The surface covered by this antibody Fv is a patch of helices and loops on an AsnC family transcriptional regulator from Loktanella, where acidic and basic side chains lie alongside a few nonpolar ones.

Target sequence: MTTCVFVQIRCTPGTTYDVADAIALREIHSELYSTSGDFDLLMKAYVPTDRDVGHFINESVAGIKGIERTLTTLTFKAF

Starting antibody: VH: QVQLVESGGGVVQPGGSLRLSCAASGFTFSSYSMHWVRQVPGKGLEWVAIISRNGRVKYYADSVQGRFTISRDNSKKTLFLRMNSLRAEDTAVYYCAKNLSGPTLFEYWGQGTLVTVSS VL: DIQMTQSPSTLSASVGDRVTITCRASQGIIDQLAWYQQKPGKAPKLLIYKADNLESGVPSRFSGSGSGTEFTLTITSLQPEDFATYYCQQYFGGWTFGQGTKVEIK

This is the structural model for those sequences.
Amino acid sequence: MTTCVFVQIRCTPGTTYDVADAIALREIHSELYSTSGDFDLLMKAYVPTDRDVGHFINESVAGIKGIERTLTTLTFKAF
Amino acid sequence: QVQLVESGGGVVQPGGSLRLSCAASGFTFSSYSMHWVRQVPGKGLEWVAIISRNGRVKYYADSVQGRFTISRDNSKKTLFLRMNSLRAEDTAVYYCAKNLSGPTLFEYWGQGTLVTVSS
Amino acid sequence: DIQMTQSPSTLSASVGDRVTITCRASQGIIDQLAWYQQKPGKAPKLLIYKADNLESGVPSRFSGSGSGTEFTLTITSLQPEDFATYYCQQYFGGWTFGQGTKVEIK
């Protein structure tokens, strides 16, 4: 069982594509987009229901240079 | 069970070219990044290249950049390494490896194929 | 590049011994460290990732520890099948291996 989450990622200026490449190679996302606004990337991911979401996301991106902050949005129901 | 079978190794002159293949089975090939890793006989291991699951992201070790090309065919579940301008120091056993998701390391390895570059 | 240095290069031991192999990183890598076992004529086999997580099917006599720059692989009761070469490998920045530690029968 997994939970669908969306993670907005703010990147150090000039590093967004490098961060996106690192995420792609780690295979932690189902979808990944560049975005406008206060964040640079939007990631859709599925987290195992027996795992803490915050710890799972932090571990999944550990060591990726250029990530300034993340904002995780939990989902409850798909329509 | 995961199986990776490399082929295409052999003896080649310096400056020559080879293409290695890796046939994958036992997992959803298109869902994983794949690596090439090499080992000089009796010596250490060196990562060579990585390719993302859709083939759009490719990175190479400095020692092979510009000479080697990693590619994949997801419909045939096959990974490739095109090696051009081969040098004596490229002599090694070449392994393909399946990525471990998240950590980005070498979960399962093939048995390797030997490339010998000598005159 | 992040350089990985293993010690010792060769270790002689008897069945039943406790052996310890050390790996040092040239800079901090948090816990992004894996250990591999390689027997002659075979491909490396993943033993441990994230410094101390055993891969499925790896016997519990294998354990890993460490963080930052210093890491240790321990085999608590060496078995005949454990005579092999062991490699550490960081995945914090790129992918680099230690030079290997050969564990030989005494």
């Amino acid at each position: 069982m997994t939970t669908c989450v969306f993670v907005q990622i703010r990147c150090t200026p000039g590093t967004t594509y490098d961060v996106a490449d690192a995420i792609a190679l780690r295979e932690i996302h189902s979808e990944l987009y560049s975005t406008s606004g206060d964040f640079d990337l939007l990631m859709k991911a599925y987290v195992p229901t027996d795992r803490d979401v915050g710890h799972f996301i932090n571990e999944s991106v550990a060591g990726i240079k250029g990530i300034e902050r993340t904002l995780t949005t939990l989902t409850f129901k798909a329509f | 069970q995961v199986q990776l079978v490399e082929s295409g190794g052999g003896v080649v002159q310096p400056g020559g070219s080879l293409r290695l293949s890796c046939a994958a089975s036992g997992f959803t090939f298109s869902s994983y990044s794949m690596h090439w890793v090499r080992q000089v006989p009796g010596k250490g291991l060196e990562w060579v290249a990585i390719i993302s699951r859709n083939g759009r992201v490719k990175y190479y070790a400095d020692s092979v950049q510009g000479r080697f090309t990693i590619s994949r065919d997801n419909s045939k579940k096959t990974l490739f390494l095109r090696m051009n301008s081969l040098r004596a120091e490229d002599t090694a056993v070449y392994y393909c490896a399946k990525n471990l998701s998240g950590p980005t390391l070498f979960e399962y390895w093939g048995q390797g194929t030997l490339v010998t570059v000598s005159s | 590049d992040i350089q990985m240095t293993q010690s010792p290069s060769t270790l002689s031991a008897s069945v039943g011994d406790r052996v310890t192999i050390t790996c040092r990183a040239s800079q901090g890598i948090i816990d992004q460290l894996a250990w591999y076992q390689q027997k002659p004529g075979k491909a490396p086999k993943l033993l441990i990732y994230k410094a101390d997580n055993l891969e499925s099917g790896v016997p519990s006599r294998f354990s890993g520890s460490g963080s930052g720059t210093e890491f240790t692989l321990t085999i608590t009761s060496l078995q005949p099948e454990d005579f092999a070469t062991y490699y550490c490998q960081q995945y914090f920045g790129g992918w680099t291996f230690g030079q290997g530690t050969k564990v030989e029968i005494k």

Antibody residues carry H: (heavy chain) or L: (light chain), target residues have no prefix, and numbering is sequential along each chain. All structures and shifts in binding are computed predictions, unchecked by experiment.

## Mutant 1

Q: H:Tyr32 rests against Glu27, while H:Asn54 has no steady target contact. What does H:Tyr32His/H:Asn54Asp do?

A: It is predicted to boost binding and becomes the running best. Histidine keeps the packing and adds a hydrogen bond to Glu27. H:Asp54 makes no contact, but nearby H:Arg56 gains a salt bridge to Asp21, so either mutation could be responsible.

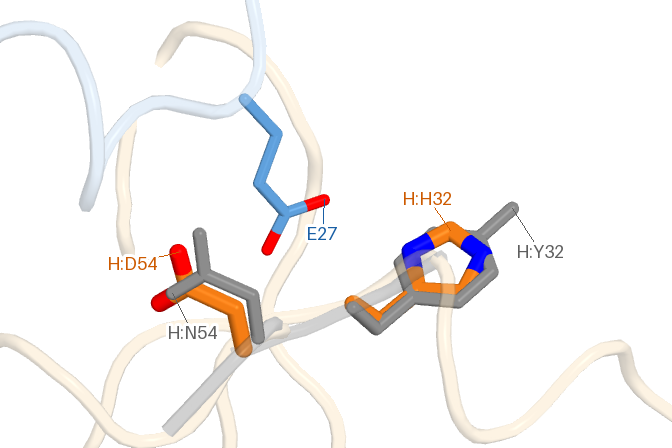
H:Tyr32His/H:Asn54Asp is shown with Glu27, with old side chains gray, new ones orange and target residues blue. The close-ups each come from a single predicted structure, whose polar contacts are dashed; some don't hold up in repeat predictions, and the text doesn't count them.

## Mutant 2

Q: In CDR-H2, H:Ser52 grazes Leu25, and H:Arg53 hydrogen-bonds to the backbone and side chain of His29. How does H:Ser52Val/H:Arg53Lys fare?

A: The pair is predicted to be very harmful, and no reliable pose emerges. Lysine keeps the charge but may not reproduce arginine's hydrogen bonds, while branched valine may crowd Leu25.

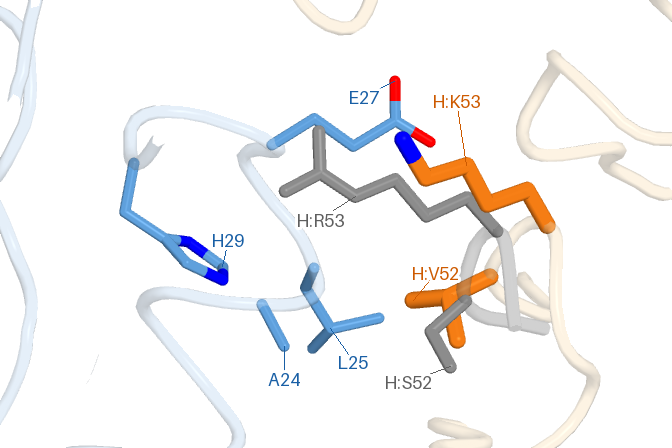
H:Ser52Val/H:Arg53Lys appears with Ala24, Leu25, Glu27 and His29.

## Mutant 3

Q: H:Ser33 in CDR-H1 and H:Ser101 in CDR-H3 both hydrogen-bond to Glu27, and H:Ser33 also bonds to the Leu25 backbone. What follows from H:Ser33Arg/H:Ser101Glu?

A: It is predicted to diminish binding sharply, leaving the antibody's placement uncertain. Arginine may be too bulky here, and glutamate would probably repel Glu27.

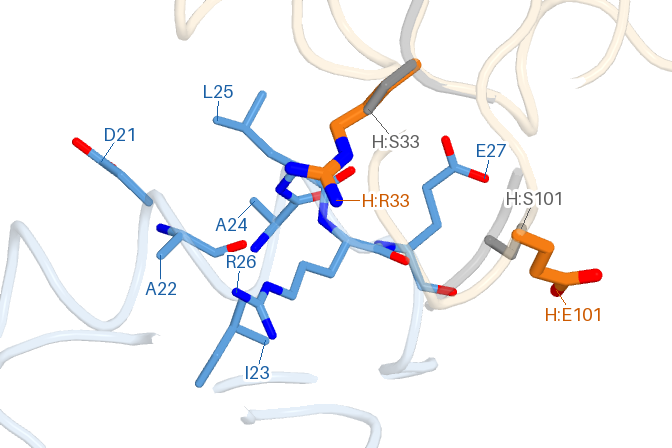
H:Ser33Arg/H:Ser101Glu is overlaid on the running best's pose, with Leu25, Arg26 and Glu27.

## Mutant 4

Q: H:Ser52 brushes Leu25, and H:Thr104 lies against Arg26. What happens with H:Ser52Lys/H:Thr104Asp?

A: This is predicted to be very harmful. No dependable complex is modelled. Aspartate could in principle pair with Arg26, but a long lysine may not fit where serine sits.

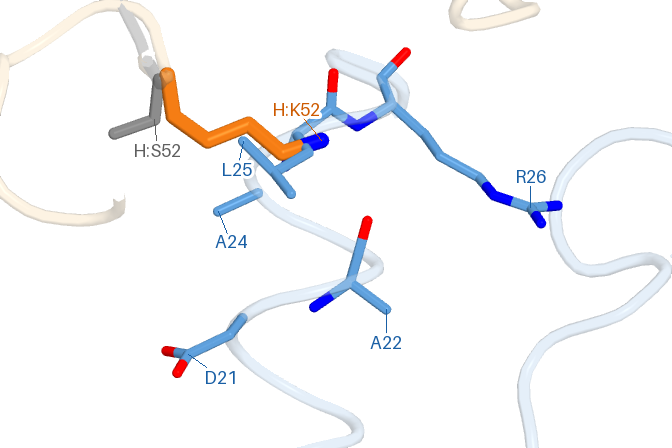
H:Ser52Lys is laid onto the running best's pose, with Asp21, Ala24 and Leu25.

## Mutant 5

Q: H:Arg53 bonds to His29, and H:Val57 sits against Asp21 and Leu25. What is the effect of H:Arg53Gln/H:Val57Arg?

A: It is predicted to diminish binding greatly. With no trustworthy pose, lost bonds to His29 and poorer nonpolar cover for Leu25 are only plausible causes.

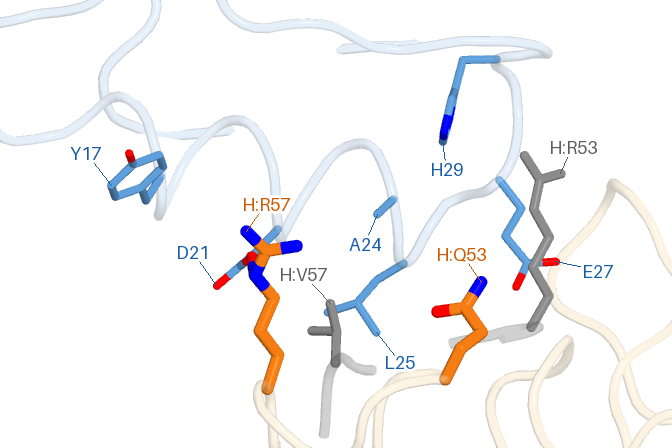
H:Arg53Gln/H:Val57Arg is drawn with Asp21, Leu25 and His29.

## Mutant 6

Q: H:Asn99 and H:Ser101 each touch and hydrogen-bond to Glu27. How does H:Asn99Thr/H:Ser101Asp compare?

A: It is predicted to be severely harmful, and the pose is unresolved. Threonine may fall short of Glu27, while aspartate would offer that carboxylate another acid instead of a hydrogen-bond donor.

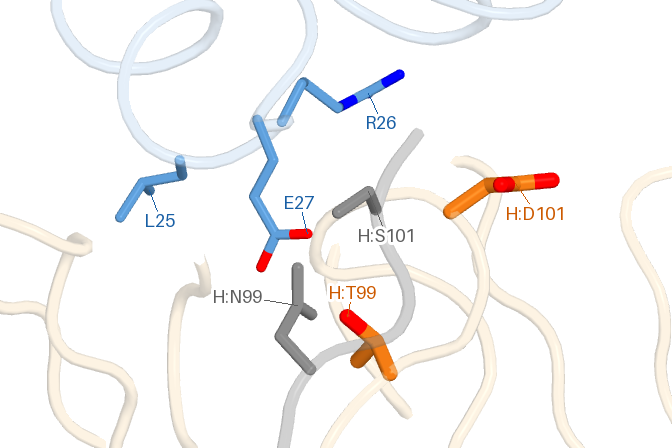
H:Asn99Thr/H:Ser101Asp is shown with Leu25, Arg26 and Glu27.

## Mutant 7

Q: H:Arg53 bonds to His29, and H:Gly102 pairs backbone to backbone with Arg26. What comes of H:Arg53Asp/H:Gly102Ser?

A: The mutant is predicted to be harmful. H:Asp53 lets go of His29, and H:Ser102 bonds to Ser60 instead of Arg26. The H:Arg56 salt bridge disappears, and L:Asp31 approaches like-charged Glu59. The new bond apparently cannot offset these costs.

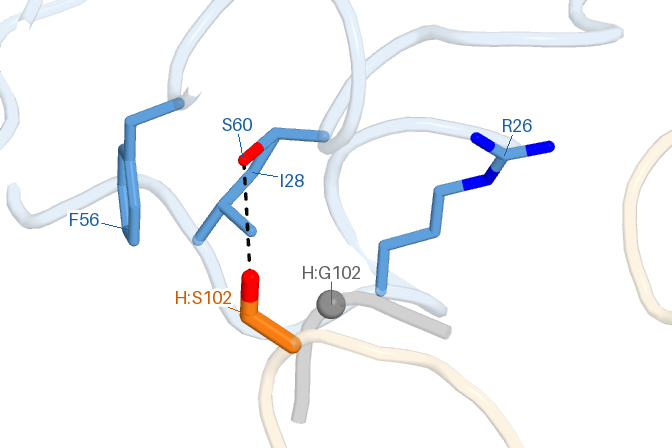
H:Gly102Ser appears with Arg26 and Ser60.

## Mutant 8

Q: H:Pro103 has no steady contact, and L:Phe92 in CDR-L3 leans on Gly63. What does H:Pro103Tyr/L:Phe92Asp do?

A: It is predicted to be helpful and becomes the running best. L:Asp92 forms a salt bridge with Lys65, and H:Tyr103 skims Leu25 and Arg26. Asp21 trades its H:Arg56 salt bridge for a hydrogen bond from H:Tyr59, and the H:Ser33 side chain loses its bond to Glu27. Charge pairing with Lys65 may help, though neither mutation is tested alone.

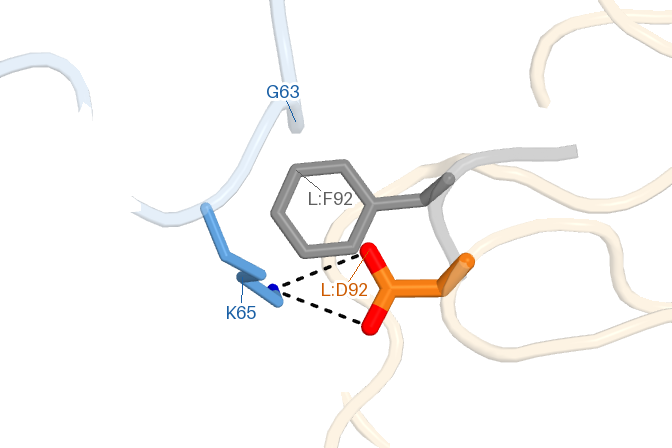
L:Phe92Asp is drawn with Gly63 and Lys65.

## Mutant 9

Q: H:His32 hydrogen-bonds to Glu27, and H:Tyr103 lightly touches Leu25 and Arg26. What if H:His32Tyr/H:Tyr103Pro restores their starting residues?

A: This is predicted to diminish binding. Tyrosine touches Glu27 without the hydrogen bond, proline makes no steady contact, and the Lys65 salt bridge is lost. That suggests H:His32, H:Tyr103 or both contribute.

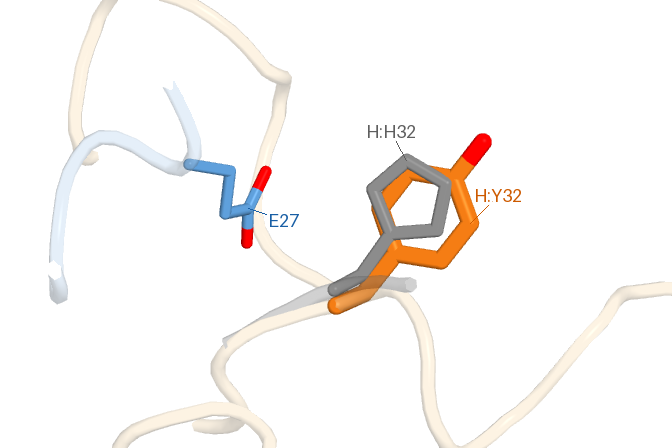
H:His32Tyr is shown with Glu27.

## Mutant 10

Q: H:Arg53 lies against His29 and bonds to its backbone, while L:Asp92 pairs with Lys65. How does H:Arg53Gly/L:Asp92Leu fare?

A: It is predicted to be very harmful, with no convincing pose. Glycine has no side chain and leucine no charge, so both interactions are probably forfeited.

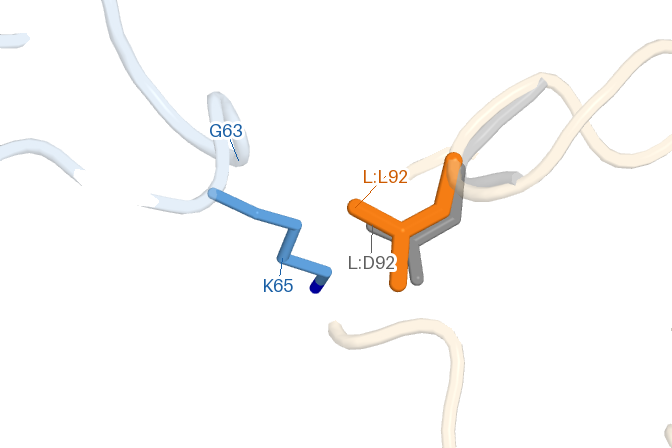
L:Asp92Leu is overlaid on the running best's pose, with Gly63 and Lys65.

## Mutant 11

Q: In CDR-H2, H:Ile51 grazes Leu25, while H:Tyr59 covers it and hydrogen-bonds to Asp21. What follows from H:Ile51Phe/H:Tyr59Lys?

A: The pair is predicted to diminish binding sharply. H:Phe51 has no steady contact, H:Lys59 only brushes Asp21, and H:Ser33 loses its bond to the Leu25 backbone. Although L:Trp95 now meets Leu25, losing the tyrosine ring may be costly.

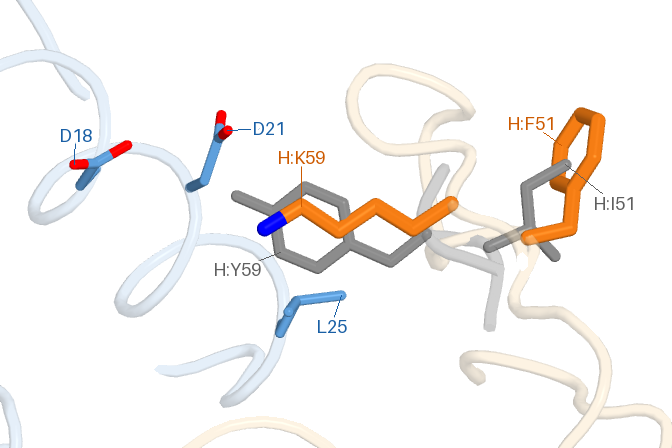
H:Ile51Phe/H:Tyr59Lys appears with Asp18, Asp21 and Leu25.

## Mutant 12

Q: H:Ser33 bonds to the Leu25 backbone and, like H:Ser101, to Glu27. What happens with H:Ser33Ile/H:Ser101Asn?

A: It is predicted to be severely harmful, and the antibody cannot be placed reliably. Isoleucine lacks the hydroxyl, and both replacements are larger, suggesting little room even for uncharged groups.

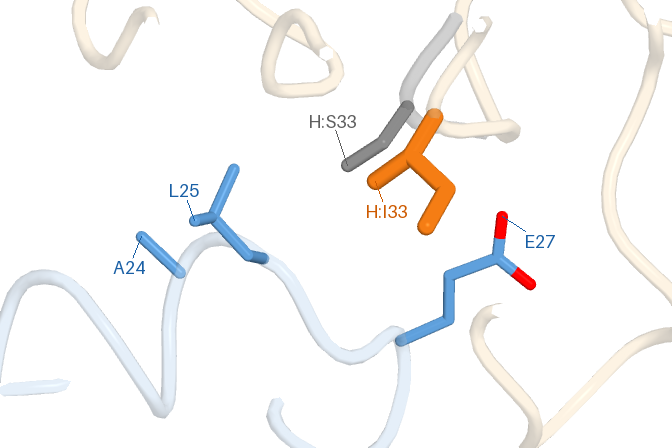
H:Ser33Ile is drawn with Ala24, Leu25 and Glu27.

## Mutant 13

Q: H:Ile51 makes glancing contact with Leu25, as H:Tyr103 does with Leu25 and Arg26. What is the effect of H:Ile51Thr/H:Tyr103Arg?

A: It is predicted to be harmless but no better, so the running best stays. Threonine still grazes Leu25, and arginine forms a salt bridge with Glu59. That pairing may only repay the cost of taking the charges out of water.

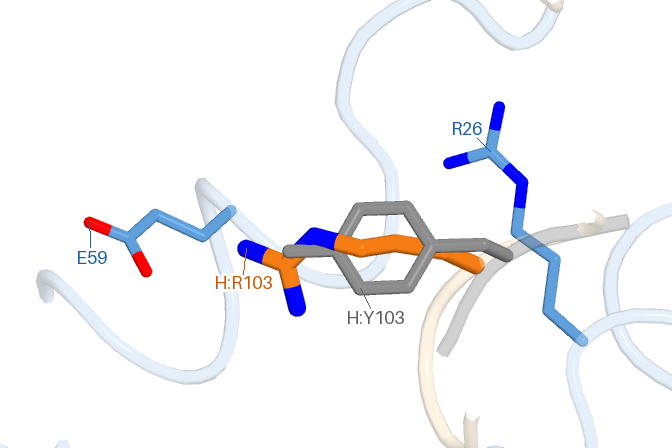
H:Tyr103Arg is shown with Arg26 and Glu59.

## Mutant 14

Q: H:Tyr103 skims Leu25 and Arg26, and L:Gln32 in CDR-L1 skims Arg26 and Ala62. How does H:Tyr103Phe/L:Gln32Arg compare?

A: Predicted binding is about unchanged, and the mutant is not kept. Phenylalanine keeps the light contacts, and arginine settles against Ala62. Added packing may balance lost polar links, including those to Asp21 and Lys65.

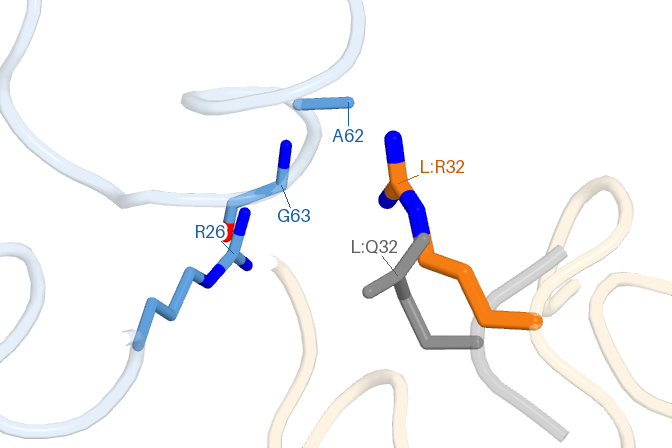
L:Gln32Arg appears with Arg26, Ala62 and Gly63.

## Mutant 15

Q: Neither H:Leu100 nor H:Phe106 in CDR-H3 steadily touches the target. What does H:Leu100Glu/H:Phe106Leu do?

A: It is predicted to boost binding and becomes the running best. Neither new residue contacts the target, so direct contacts do not explain the gain. H:Arg53 and H:Asn99 now press against Glu27, perhaps because the loop settles differently.

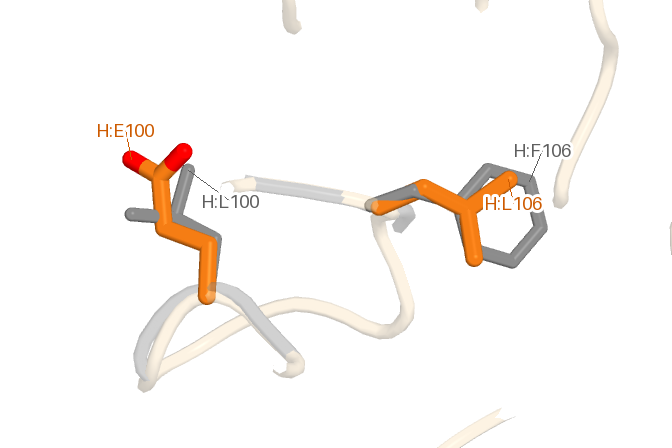
H:Leu100Glu/H:Phe106Leu is shown with no target residue near enough to draw.

## Mutant 16

Q: H:Ile50 in CDR-H2 rests on Leu25, and H:Gly102 shares a backbone hydrogen bond with Arg26. What comes of H:Ile50Leu/H:Gly102Tyr?

A: It is predicted to be very harmful, and no clear pose emerges. Tyrosine may block the close backbone approach that glycine allows, and leucine may fit Leu25 less well.

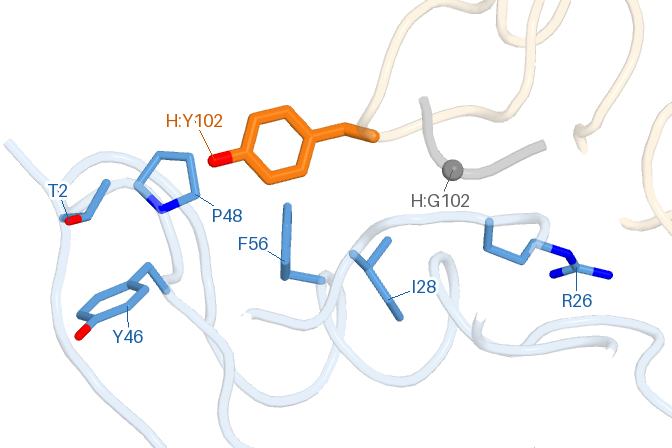
H:Gly102Tyr is drawn with Arg26, Ile28, Tyr46 and Phe56.

## Mutant 17

Q: H:Ile50 contacts Leu25, and L:Ile30 just reaches Lys65. How does H:Ile50Trp/L:Ile30Val fare?

A: The pair is predicted to diminish binding greatly, leaving the pose in doubt. Tryptophan crowding Leu25 seems a likelier cause than the small light-chain trim, though the two are not separated.

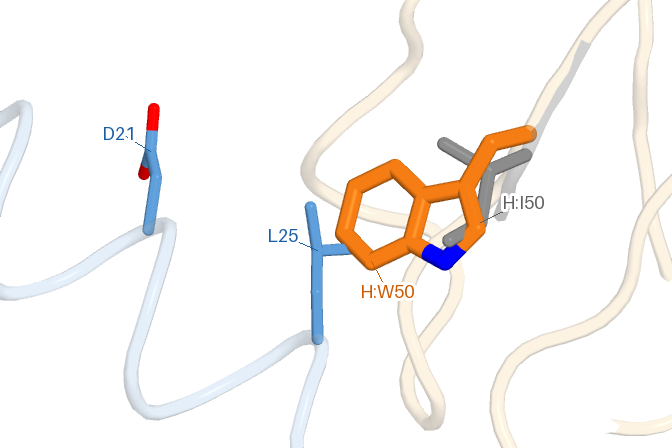
H:Ile50Trp is laid onto the running best's pose, with Asp21 and Leu25.

## Mutant 18

Q: H:Ser31 brushes Glu27, and H:Ser101 hydrogen-bonds to it. What follows from H:Ser31Asp/H:Ser101Asp?

A: It is predicted to be very harmful. H:Asp31 still only brushes Glu27, while H:Asp101 puts a negative charge beside it in place of the hydrogen bond. Repulsion is the likely cause, consistent with the other mutants carrying an acid there.

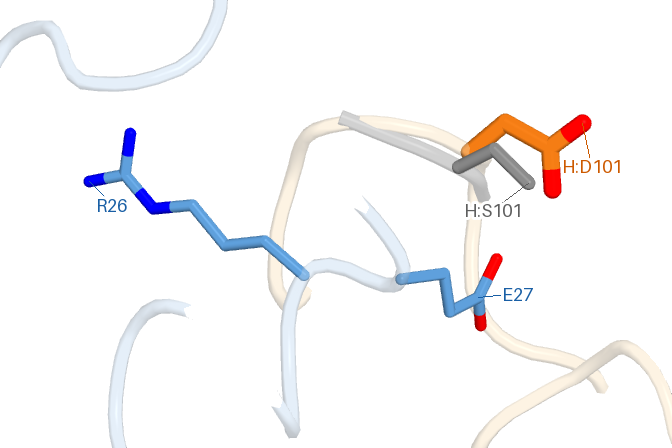
H:Ser101Asp appears with Arg26 and Glu27.

## The overall best

Mutant 15 is the overall best, carrying H:Tyr32His/H:Asn54Asp/H:Leu100Glu/H:Pro103Tyr/H:Phe106Leu/L:Phe92Asp. It is predicted to bind far better than the starting antibody, and its interface is modelled with confidence.

Final antibody: VH: QVQLVESGGGVVQPGGSLRLSCAASGFTFSSHSMHWVRQVPGKGLEWVAIISRDGRVKYYADSVQGRFTISRDNSKKTLFLRMNSLRAEDTAVYYCAKNESGYTLLEYWGQGTLVTVSS VL: DIQMTQSPSTLSASVGDRVTITCRASQGIIDQLAWYQQKPGKAPKLLIYKADNLESGVPSRFSGSGSGTEFTLTITSLQPEDFATYYCQQYDGGWTFGQGTKVEIK

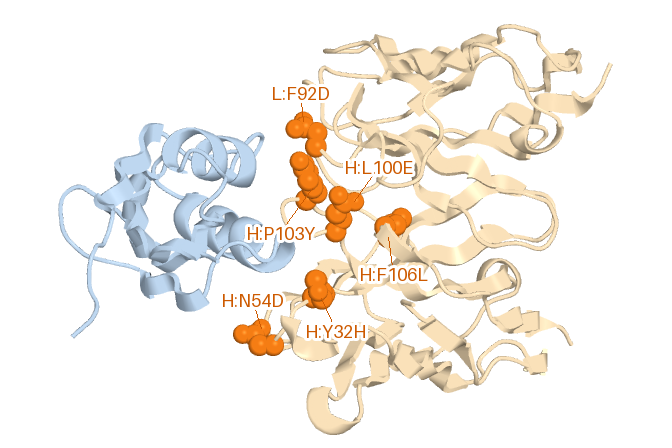
The final complex has the target in pale blue and the antibody in pale orange, with orange spheres marking side chains that differ from the start.

## What the predictions favor

Because mutations come in pairs, preferences at single positions are inferences. The modelled interface centers on Leu25 through His29. Around Glu27, the predictions favor compact hydrogen-bond donors: H:His32, H:Ser33, H:Asn99 and H:Ser101. Leu25 suits nonpolar cover from H:Ile50, H:Val57 and the ring of H:Tyr59, which also bonds to Asp21. Small H:Gly102 meets the Arg26 backbone, and long H:Arg53 reaches His29.

Farther out, the favored design matches charges, L:Lys50 with Glu59 and L:Asp92 with Lys65, although the latter bridge appears dispensable in one mutant. H:Tyr103 seems tolerant, accepting phenylalanine or arginine.

The predictions argue against an acid in place of H:Ser101, against extra bulk at H:Ser33, H:Ile50, H:Ser52 or H:Gly102, and against giving up H:Arg53 or H:Tyr59.